The target is a MerR family transcriptional regulator from Actinomycetes.

Target sequence: MASNARGVFAISVAAEMASMEIQNLRVYERRGLIQPDRTAGGTRLYSPDDVDRLRRIGDLLEEGLNLVGIRHVLALEEEVAHLRRKLGR

Starting binder sequence: SNNGAANLTEEELKEIIKILIELTKEMIKEVPDNPDGRETLKIILKEAENAKPNPEHLFEIAEELLQIAKVVIKDPSKYIEILEKIIKLLQ

The two are predicted to dock like this:
């Protein structure tokens, strides 16, 4: 149920799944593009939704957007998804 | 019923849970030099050990295992084959 939003993957696993370098994940977190969970020991854990978001960021970078533009696209996509849930679809 | 494999009985779903637990334990043995891989697999193992016989929940666990097998297991083909069959049954 909520497991797609729950942190599961350690940083090197998530980076490999998204075909990215670990430092890129840290940059995207600092820029507010992704918000991983943390263990009690402070270790980042990425959810399946986080990995999908990382892949989306990669796709948008390949289309020529910079991170500011990507932030806006992701925010709009989230708002559309939210409105669809409110309308029951 | 029809093509709805999601109509698995509770007993069949519990059997799938046992298989997922066994697969995860075997995968943990295959990543001795990858602490992030082991940490992730241990998290998934705990999820499987606490799982209810719910097709959607088991589908998510199997998908997590499928994804991590592709990135941390040197020769993942046997795990991928079994996990893809489980995922198909749960869809």
């Amino acid at each position: 149920m909520a497991s797609n939003a729950r942190g599961v993957f350690a940083i090197s696993v998530a980076a490999e799944m998204a075909s990215m370098e670990i430092q890129n994940l840290r940059v995207y977190e600092r820029r507010g593009l992704i918000q991983p969970d943390r263990t009690a020991g402070g270790t980042r854990l990425y959810s399946p939704d986080d990995v999908d978001r990382l892949r989306r960021i990669g796709d948008l970078l390949e289309e020529g957007l910079n991170l500011v533009g990507i932030r806006h696209v992701l925010a709009l996509e989230e708002e559309v998804a939210h409105l669809r849930r409110k309308l029951g679809r | 019923s029809n093509n709805g494999a999601a109509n698995l009985t509770e007993e069949e779903l519990k059997e799938i849970i046992k298989i997922l637990i066994e697969l995860t334990k075997e995968m943990i043995k295959e990543v001795p030099d990858n602490p992030d891989g082991r940490e992730t697999l241990k998290i998934i193992l705990k999820e499987a050990e606490n799982a209810k016989p719910n097709p959607e929940h088991l589908f998510e666990i199997a998908e997590e295992l499928l994804q991590i097998a592709k990135v941390v297991i040197k020769d993942p083909s046997k795990y991928i084959e079994i996990l893809e069959k489980i995922i198909k049954l749960l869809q």

All structures and binding changes described here are computed predictions, not experimental observations.

The starting binder, the first baseline, grazes target M1, S3 and N4 with E60 in helix 3. Is E60Y expected to increase its affinity?

Prediction: No; a large decrease is expected. No reliable bound structure emerges, so contacts cannot explain why. The swap is dropped.

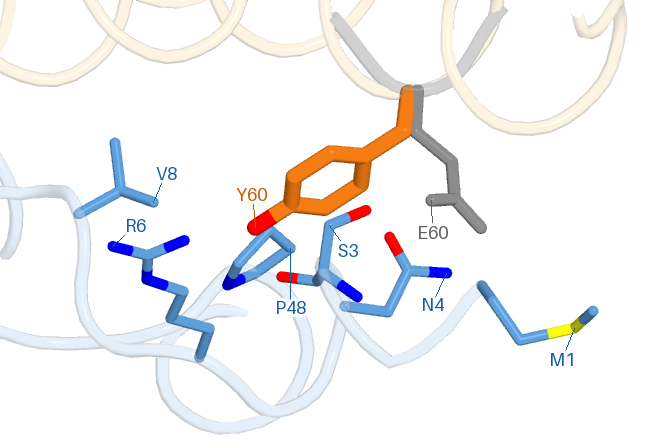
E60Y overlaid on the baseline pose near target M1, S3 and N4, with the old side chain gray, the new one orange and target residues blue. Each close-up shows one of several predicted models, with close polar atoms joined by dashes; a bond that most other predictions lack is treated as absent in the text.

Binder D36, in helix 2, rests against target A10 and S12 and hydrogen-bonds to the serine's backbone and side chain. Does D36Q favour or disfavour binding?

Prediction: It disfavours binding, and the baseline stands. The variant's placement is uncertain, but the longer, neutral glutamine probably cannot reproduce aspartate's hydrogen bonds.

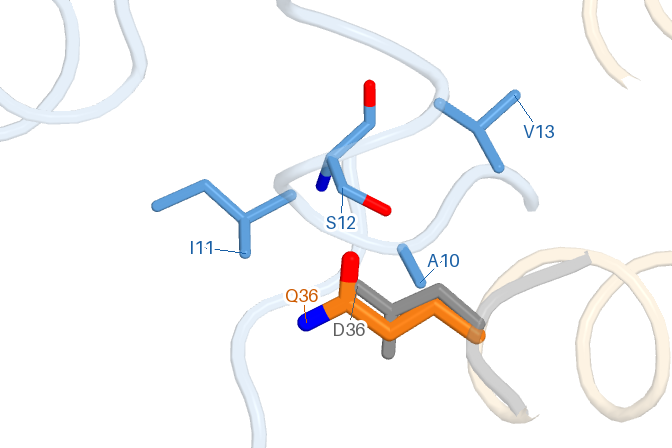
D36Q overlaid on the baseline pose beside target A10 and S12.

Binder T40, in helix 2, hydrogen-bonds to the target backbone at V8 and A10 and touches V8 and F9. Binder V71, in helix 3, meets target E16 and M17. Does T40N with V71F leave binding better or worse?

Prediction: Far worse, and neither is kept. The model finds no convincing fit. Disturbed hydrogen bonds or crowding by phenylalanine could be responsible.

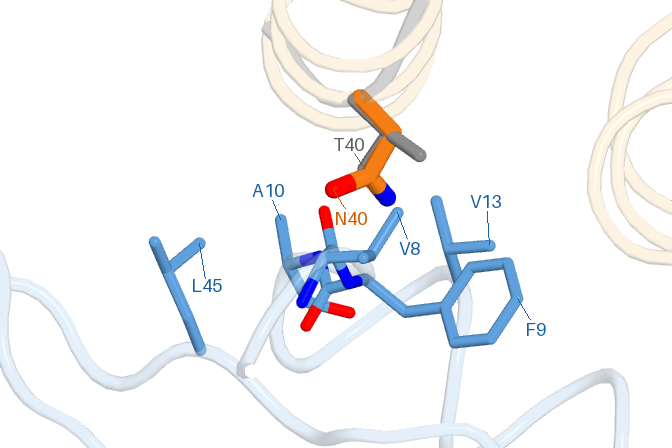
T40N overlaid on the baseline pose near target V8, F9 and A10.

Binder Q67, in helix 3, lies against target M17. Gain, loss or no change from Q67M?

Prediction: Gain, and this variant becomes the baseline. Methionine keeps target M17 and also reaches F9, P48 and V51. A flexible, nonpolar side chain likely suits this hydrophobic patch better than an amide.

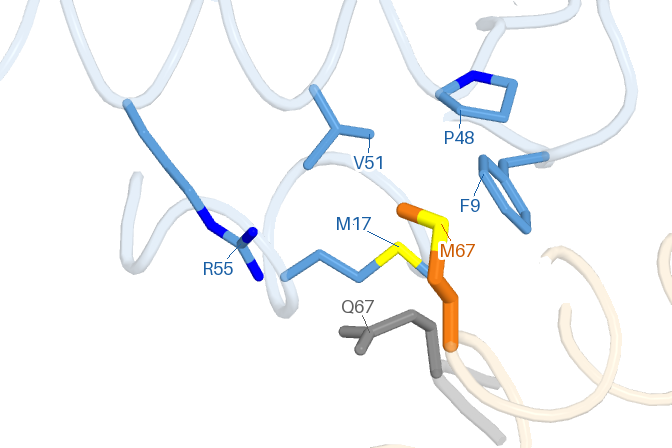
Q67M among target F9, M17, P48 and V51.

Binder G37, in helix 2, brushes target V13, while binder E64, in helix 3, contacts target V8. Would you expect G37I with E64I to destabilise the complex?

Prediction: Yes, it is likely much destabilised, and both are discarded. No dependable pose results. Isoleucine may be too bulky in glycine's place, though either swap could be at fault.

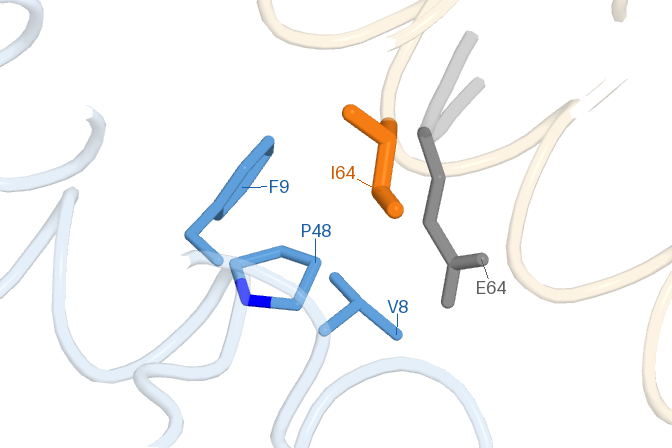
E64I beside target V8, F9 and P48.

In the baseline, binder T40 hydrogen-bonds to the backbone of target V8 and A10 and touches F9. Does T40I reduce the binder's hold?

Prediction: Yes, the modelled hold is greatly reduced, so T40 stays. The binding geometry is unresolved. Isoleucine is branched like threonine but larger and without a hydroxyl, suggesting that the hydrogen bonds matter.

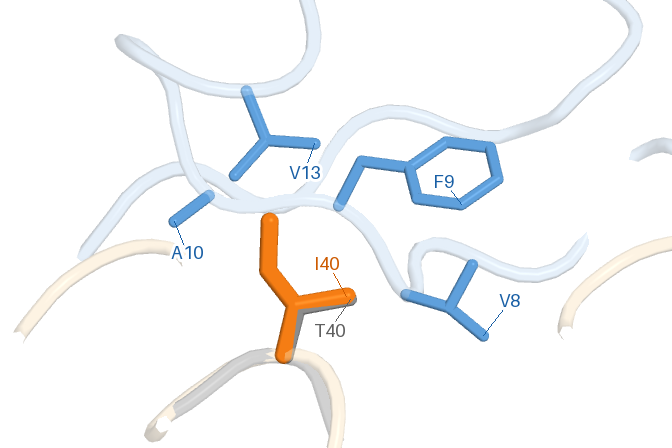
T40I overlaid on the baseline pose near target V8, F9 and A10.

Binder G37 still skims target V13, and binder E64 leans on target V8. Is G37A with E64H expected to increase affinity?

Prediction: Yes, an increase is expected, and both join the baseline. Alanine only grazes target V13, histidine meets target F9 and P48, and binder M67 loses target V51. The histidine ring may suit this nonpolar surface better than a carboxylate, and alanine may steady the helix, but their effects cannot be separated.

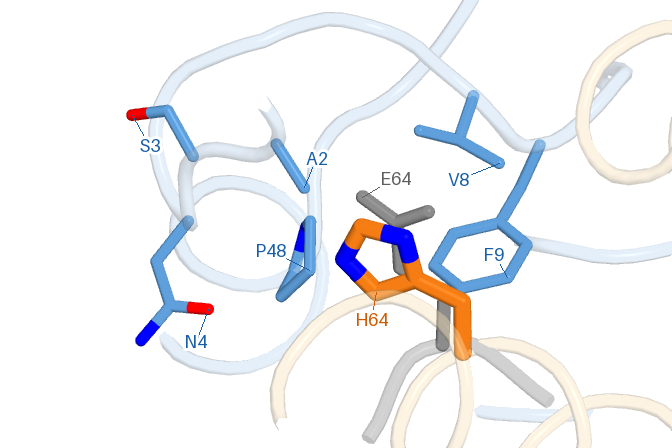
E64H near target V8, F9 and P48.

Binder H57, in helix 3, touches target M1 and A2 and hydrogen-bonds to the latter's backbone. Binder V71 sits against target E16 and M17. Comment on whether H57F with V71K favours or disfavours binding.

Prediction: The pair strongly disfavours binding and is set aside. The binder cannot be placed reliably. Phenylalanine cannot make histidine's hydrogen bond, and lysine's charge may sit poorly against target M17; either could contribute.

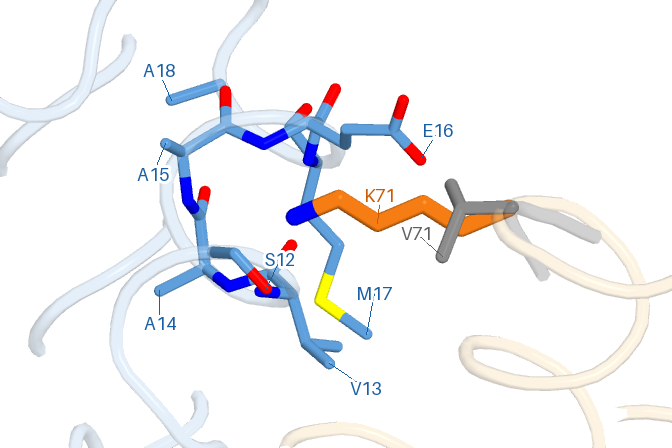
V71K overlaid on the baseline pose beside target E16 and M17.

Binder E60 now contacts target A2 and S3, with a hydrogen bond to the S3 backbone. Binder M67 covers target F9, M17 and P48. Tell me whether E60N with M67Q binds better or worse than the baseline.

Prediction: Much worse, so the baseline remains. There is no trustworthy structure, but undoing the helpful methionine swap probably costs hydrophobic packing. Asparagine's share is unknown.

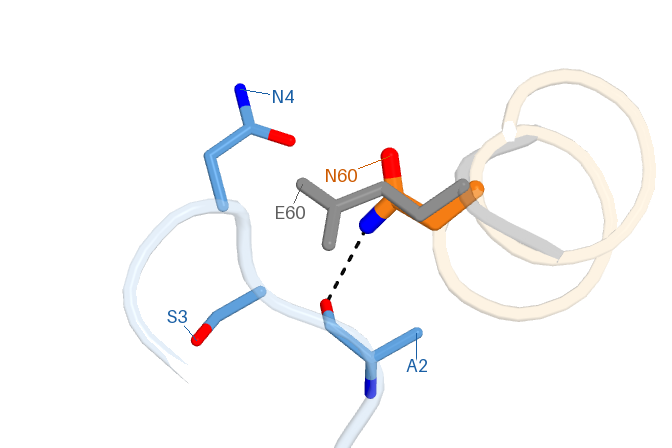
E60N next to target A2, S3 and N4.

Binder E60 thus retains its contacts with target A2 and S3. Gain, loss or no change from E60Y on this baseline?

Prediction: Gain, and Y60 is carried forward. Tyrosine lies along target A2, S3 and N4. Binder E47 now reaches target A2, and binder H64 hydrogen-bonds to the target S3 backbone. The same swap fares badly in the starting binder, so its benefit appears to depend on one or more of G37A, E64H and Q67M.

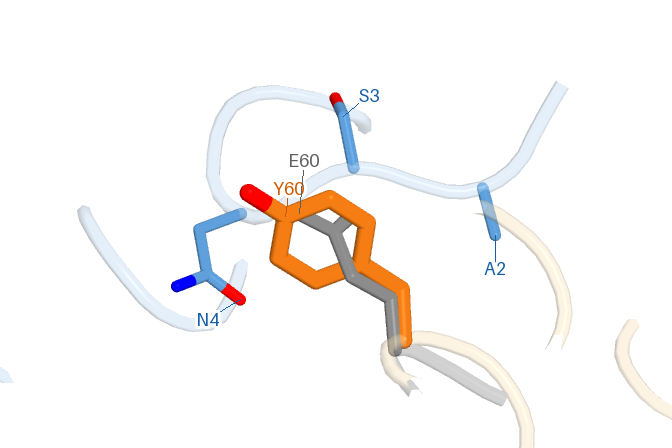
E60Y alongside target A2, S3 and N4.

Binder I43, in helix 2, nestles against target V8 and L45. Would you expect I43W to destabilise the complex?

Prediction: Yes, severe destabilisation is likely, and I43 is retained. The model settles on no clear arrangement. Tryptophan is presumably too large for the space isoleucine fills.

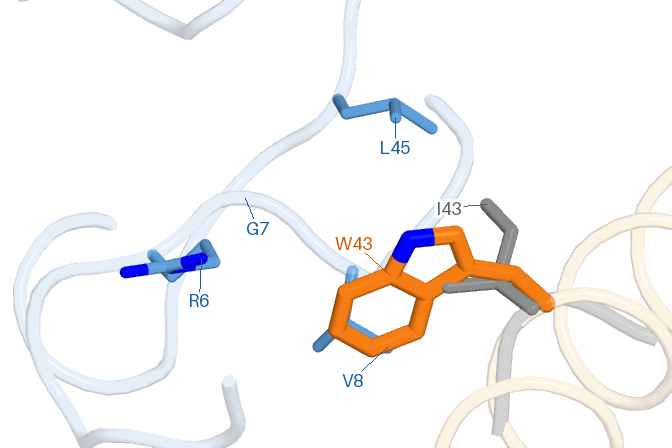
I43W overlaid on the baseline pose near target V8 and L45.

Binder Y60 lines target A2, S3 and N4, and binder I68, in helix 3, touches target V13. Does Y60W with I68M loosen the binder's hold?

Prediction: Yes, the computed hold is far weaker, and neither is adopted. Tryptophan contacts target A2 and V8, and methionine target F9 and V13. Binder E47 trades target A2 for a salt bridge with R6, binder H64 trades its bond to target S3 for contact with F9, and binder M67 loses target P48. The new contacts apparently fail to make up for those displaced.

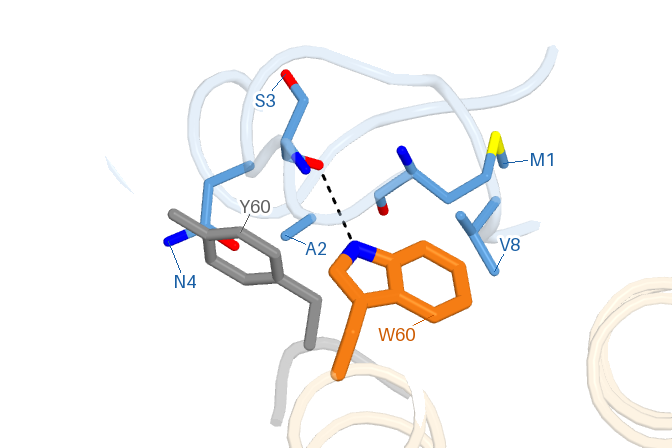
Y60W near target A2, S3, N4 and V8.

Binder D36 touches target A10 and hydrogen-bonds to S12, while binder M67 meets target F9, M17 and P48. Is D36I with M67R expected to increase affinity?

Prediction: No; a steep decrease is expected, and the baseline is unchanged. No credible pose is found. Isoleucine cannot make aspartate's hydrogen bonds, and arginine brings charge to a hydrophobic patch, so both may hurt.

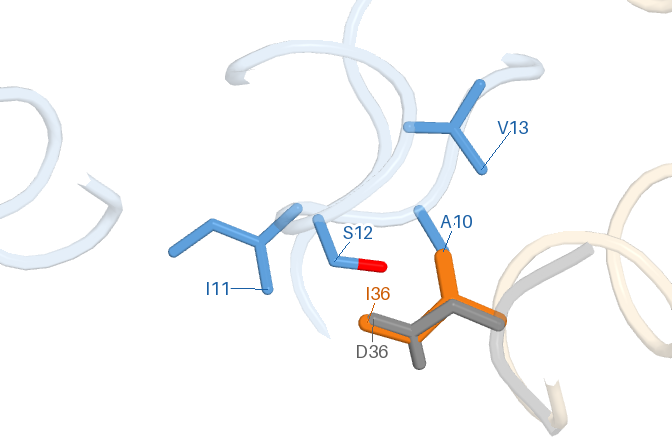
D36I overlaid on the baseline pose beside target A10 and S12.

In binder helix 2, A37 lightly touches target V13, and E47 contacts target A2. Does A37L with E47V favour or disfavour binding?

Prediction: The pair heavily disfavours binding and is dropped. How this variant would sit is unclear. Leucine may crowd the interface, or valine may be too short to reach the target's N-terminus.

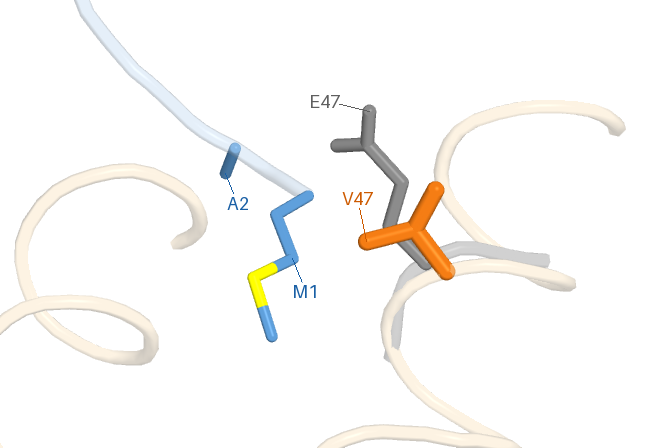
E47V overlaid on the baseline pose near target M1 and A2.

Binder H57 now rests on target M1, while binder H64 touches target P48 and hydrogen-bonds to the S3 backbone. Tell me whether H57V with H64Q leaves binding better or worse.

Prediction: Better, and both enter the baseline. Valine keeps target M1, and glutamine lies against target V8 and F9 without the S3 hydrogen bond. Improved fit may outweigh that loss, but neither swap can be credited alone.

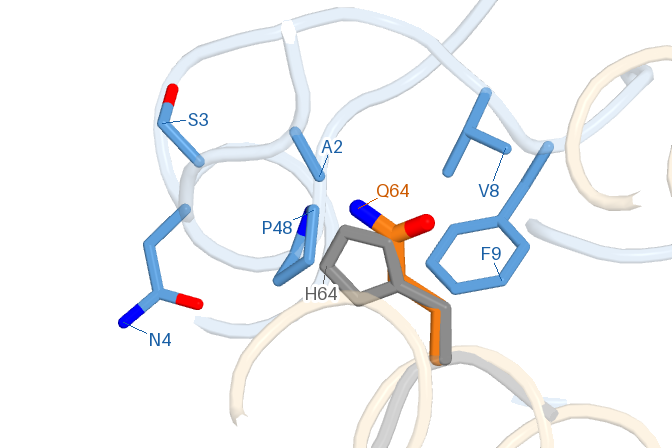
H64Q near target S3, V8, F9 and P48.

Binder I44, in helix 2, presses against target V8. Gain, loss or no change from I44V?

Prediction: Loss, so I44 stays. Valine scarcely reaches target V8, and binder T40 loses its hydrogen bond there. Binder Q64 loses target F9 and binder M67 loses target P48, although binder I68 and V72 gain target F9 and V13, respectively. Removing one carbon seems to loosen the packing and shift the interface.

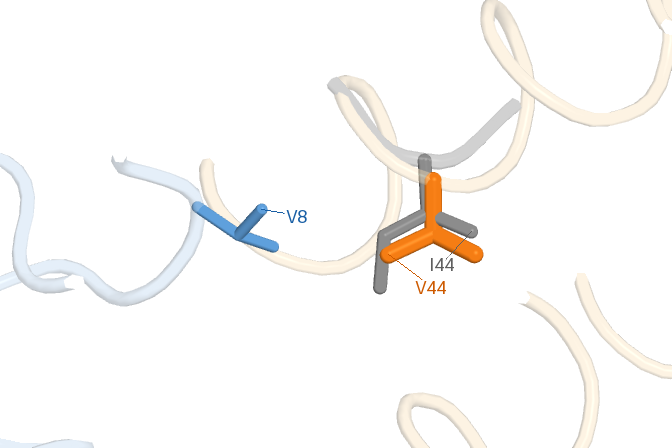
I44V beside target V8.

Binder T40 contacts target V8 and F9 and hydrogen-bonds to the V8 and A10 backbone. Binder Y60 lies along target A2, S3 and N4. Would you expect T40D with Y60E to destabilise the complex?

Prediction: Yes, it is likely greatly destabilised, and neither is kept. The bound arrangement is uncertain. Aspartate would probably bury a charge where threonine offers a hydroxyl, and glutamate gives up tyrosine's packing.

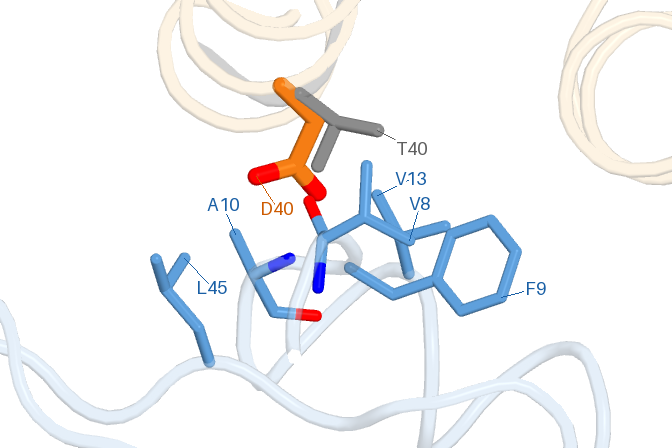
T40D overlaid on the baseline pose near target V8, F9 and A10.

The best design overall carries G37A, H57V, E60Y, E64Q and Q67M, and is predicted to bind far better than the start.

Its sequence: SNNGAANLTEEELKEIIKILIELTKEMIKEVPDNPDARETLKIILKEAENAKPNPEVLFYIAEQLLMIAKVVIKDPSKYIEILEKIIKLLQ

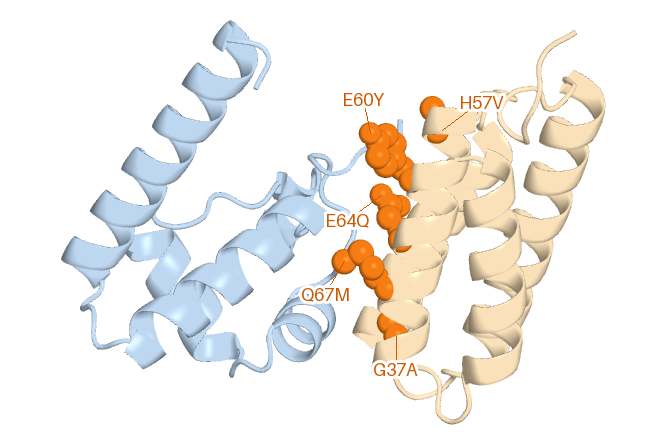
The whole final complex, with the target pale blue, the binder pale orange and side chains that differ from the start as orange spheres.

The predictions favour a binder with short polar anchors amid closely fitted hydrophobic side chains. In helix 2, D36 hydrogen-bonds to target S12, and T40 to the backbone of target V8 and A10. Binder I43 and I44 cover target V8, with I43 also reaching target L45. In helix 3, methionine at 67 suits the patch of target F9, M17 and P48, while binder I68 and V71 extend the packing to target V13, E16 and M17.

Around the target's N-terminal loop, the predictions favour binder Y60, though only in a supportive background, and V57 paired with Q64. In the final model, binder E47 hydrogen-bonds to the backbone of target M1 and A2 and forms a salt bridge with target R6.

They argue against replacing binder D36 or T40, enlarging I43 to tryptophan or shortening I44. Less certainly, because the evidence comes from paired swaps, they also discourage bulk at binder position 37, tryptophan at 60, charge at 67, and large or charged side chains at 71.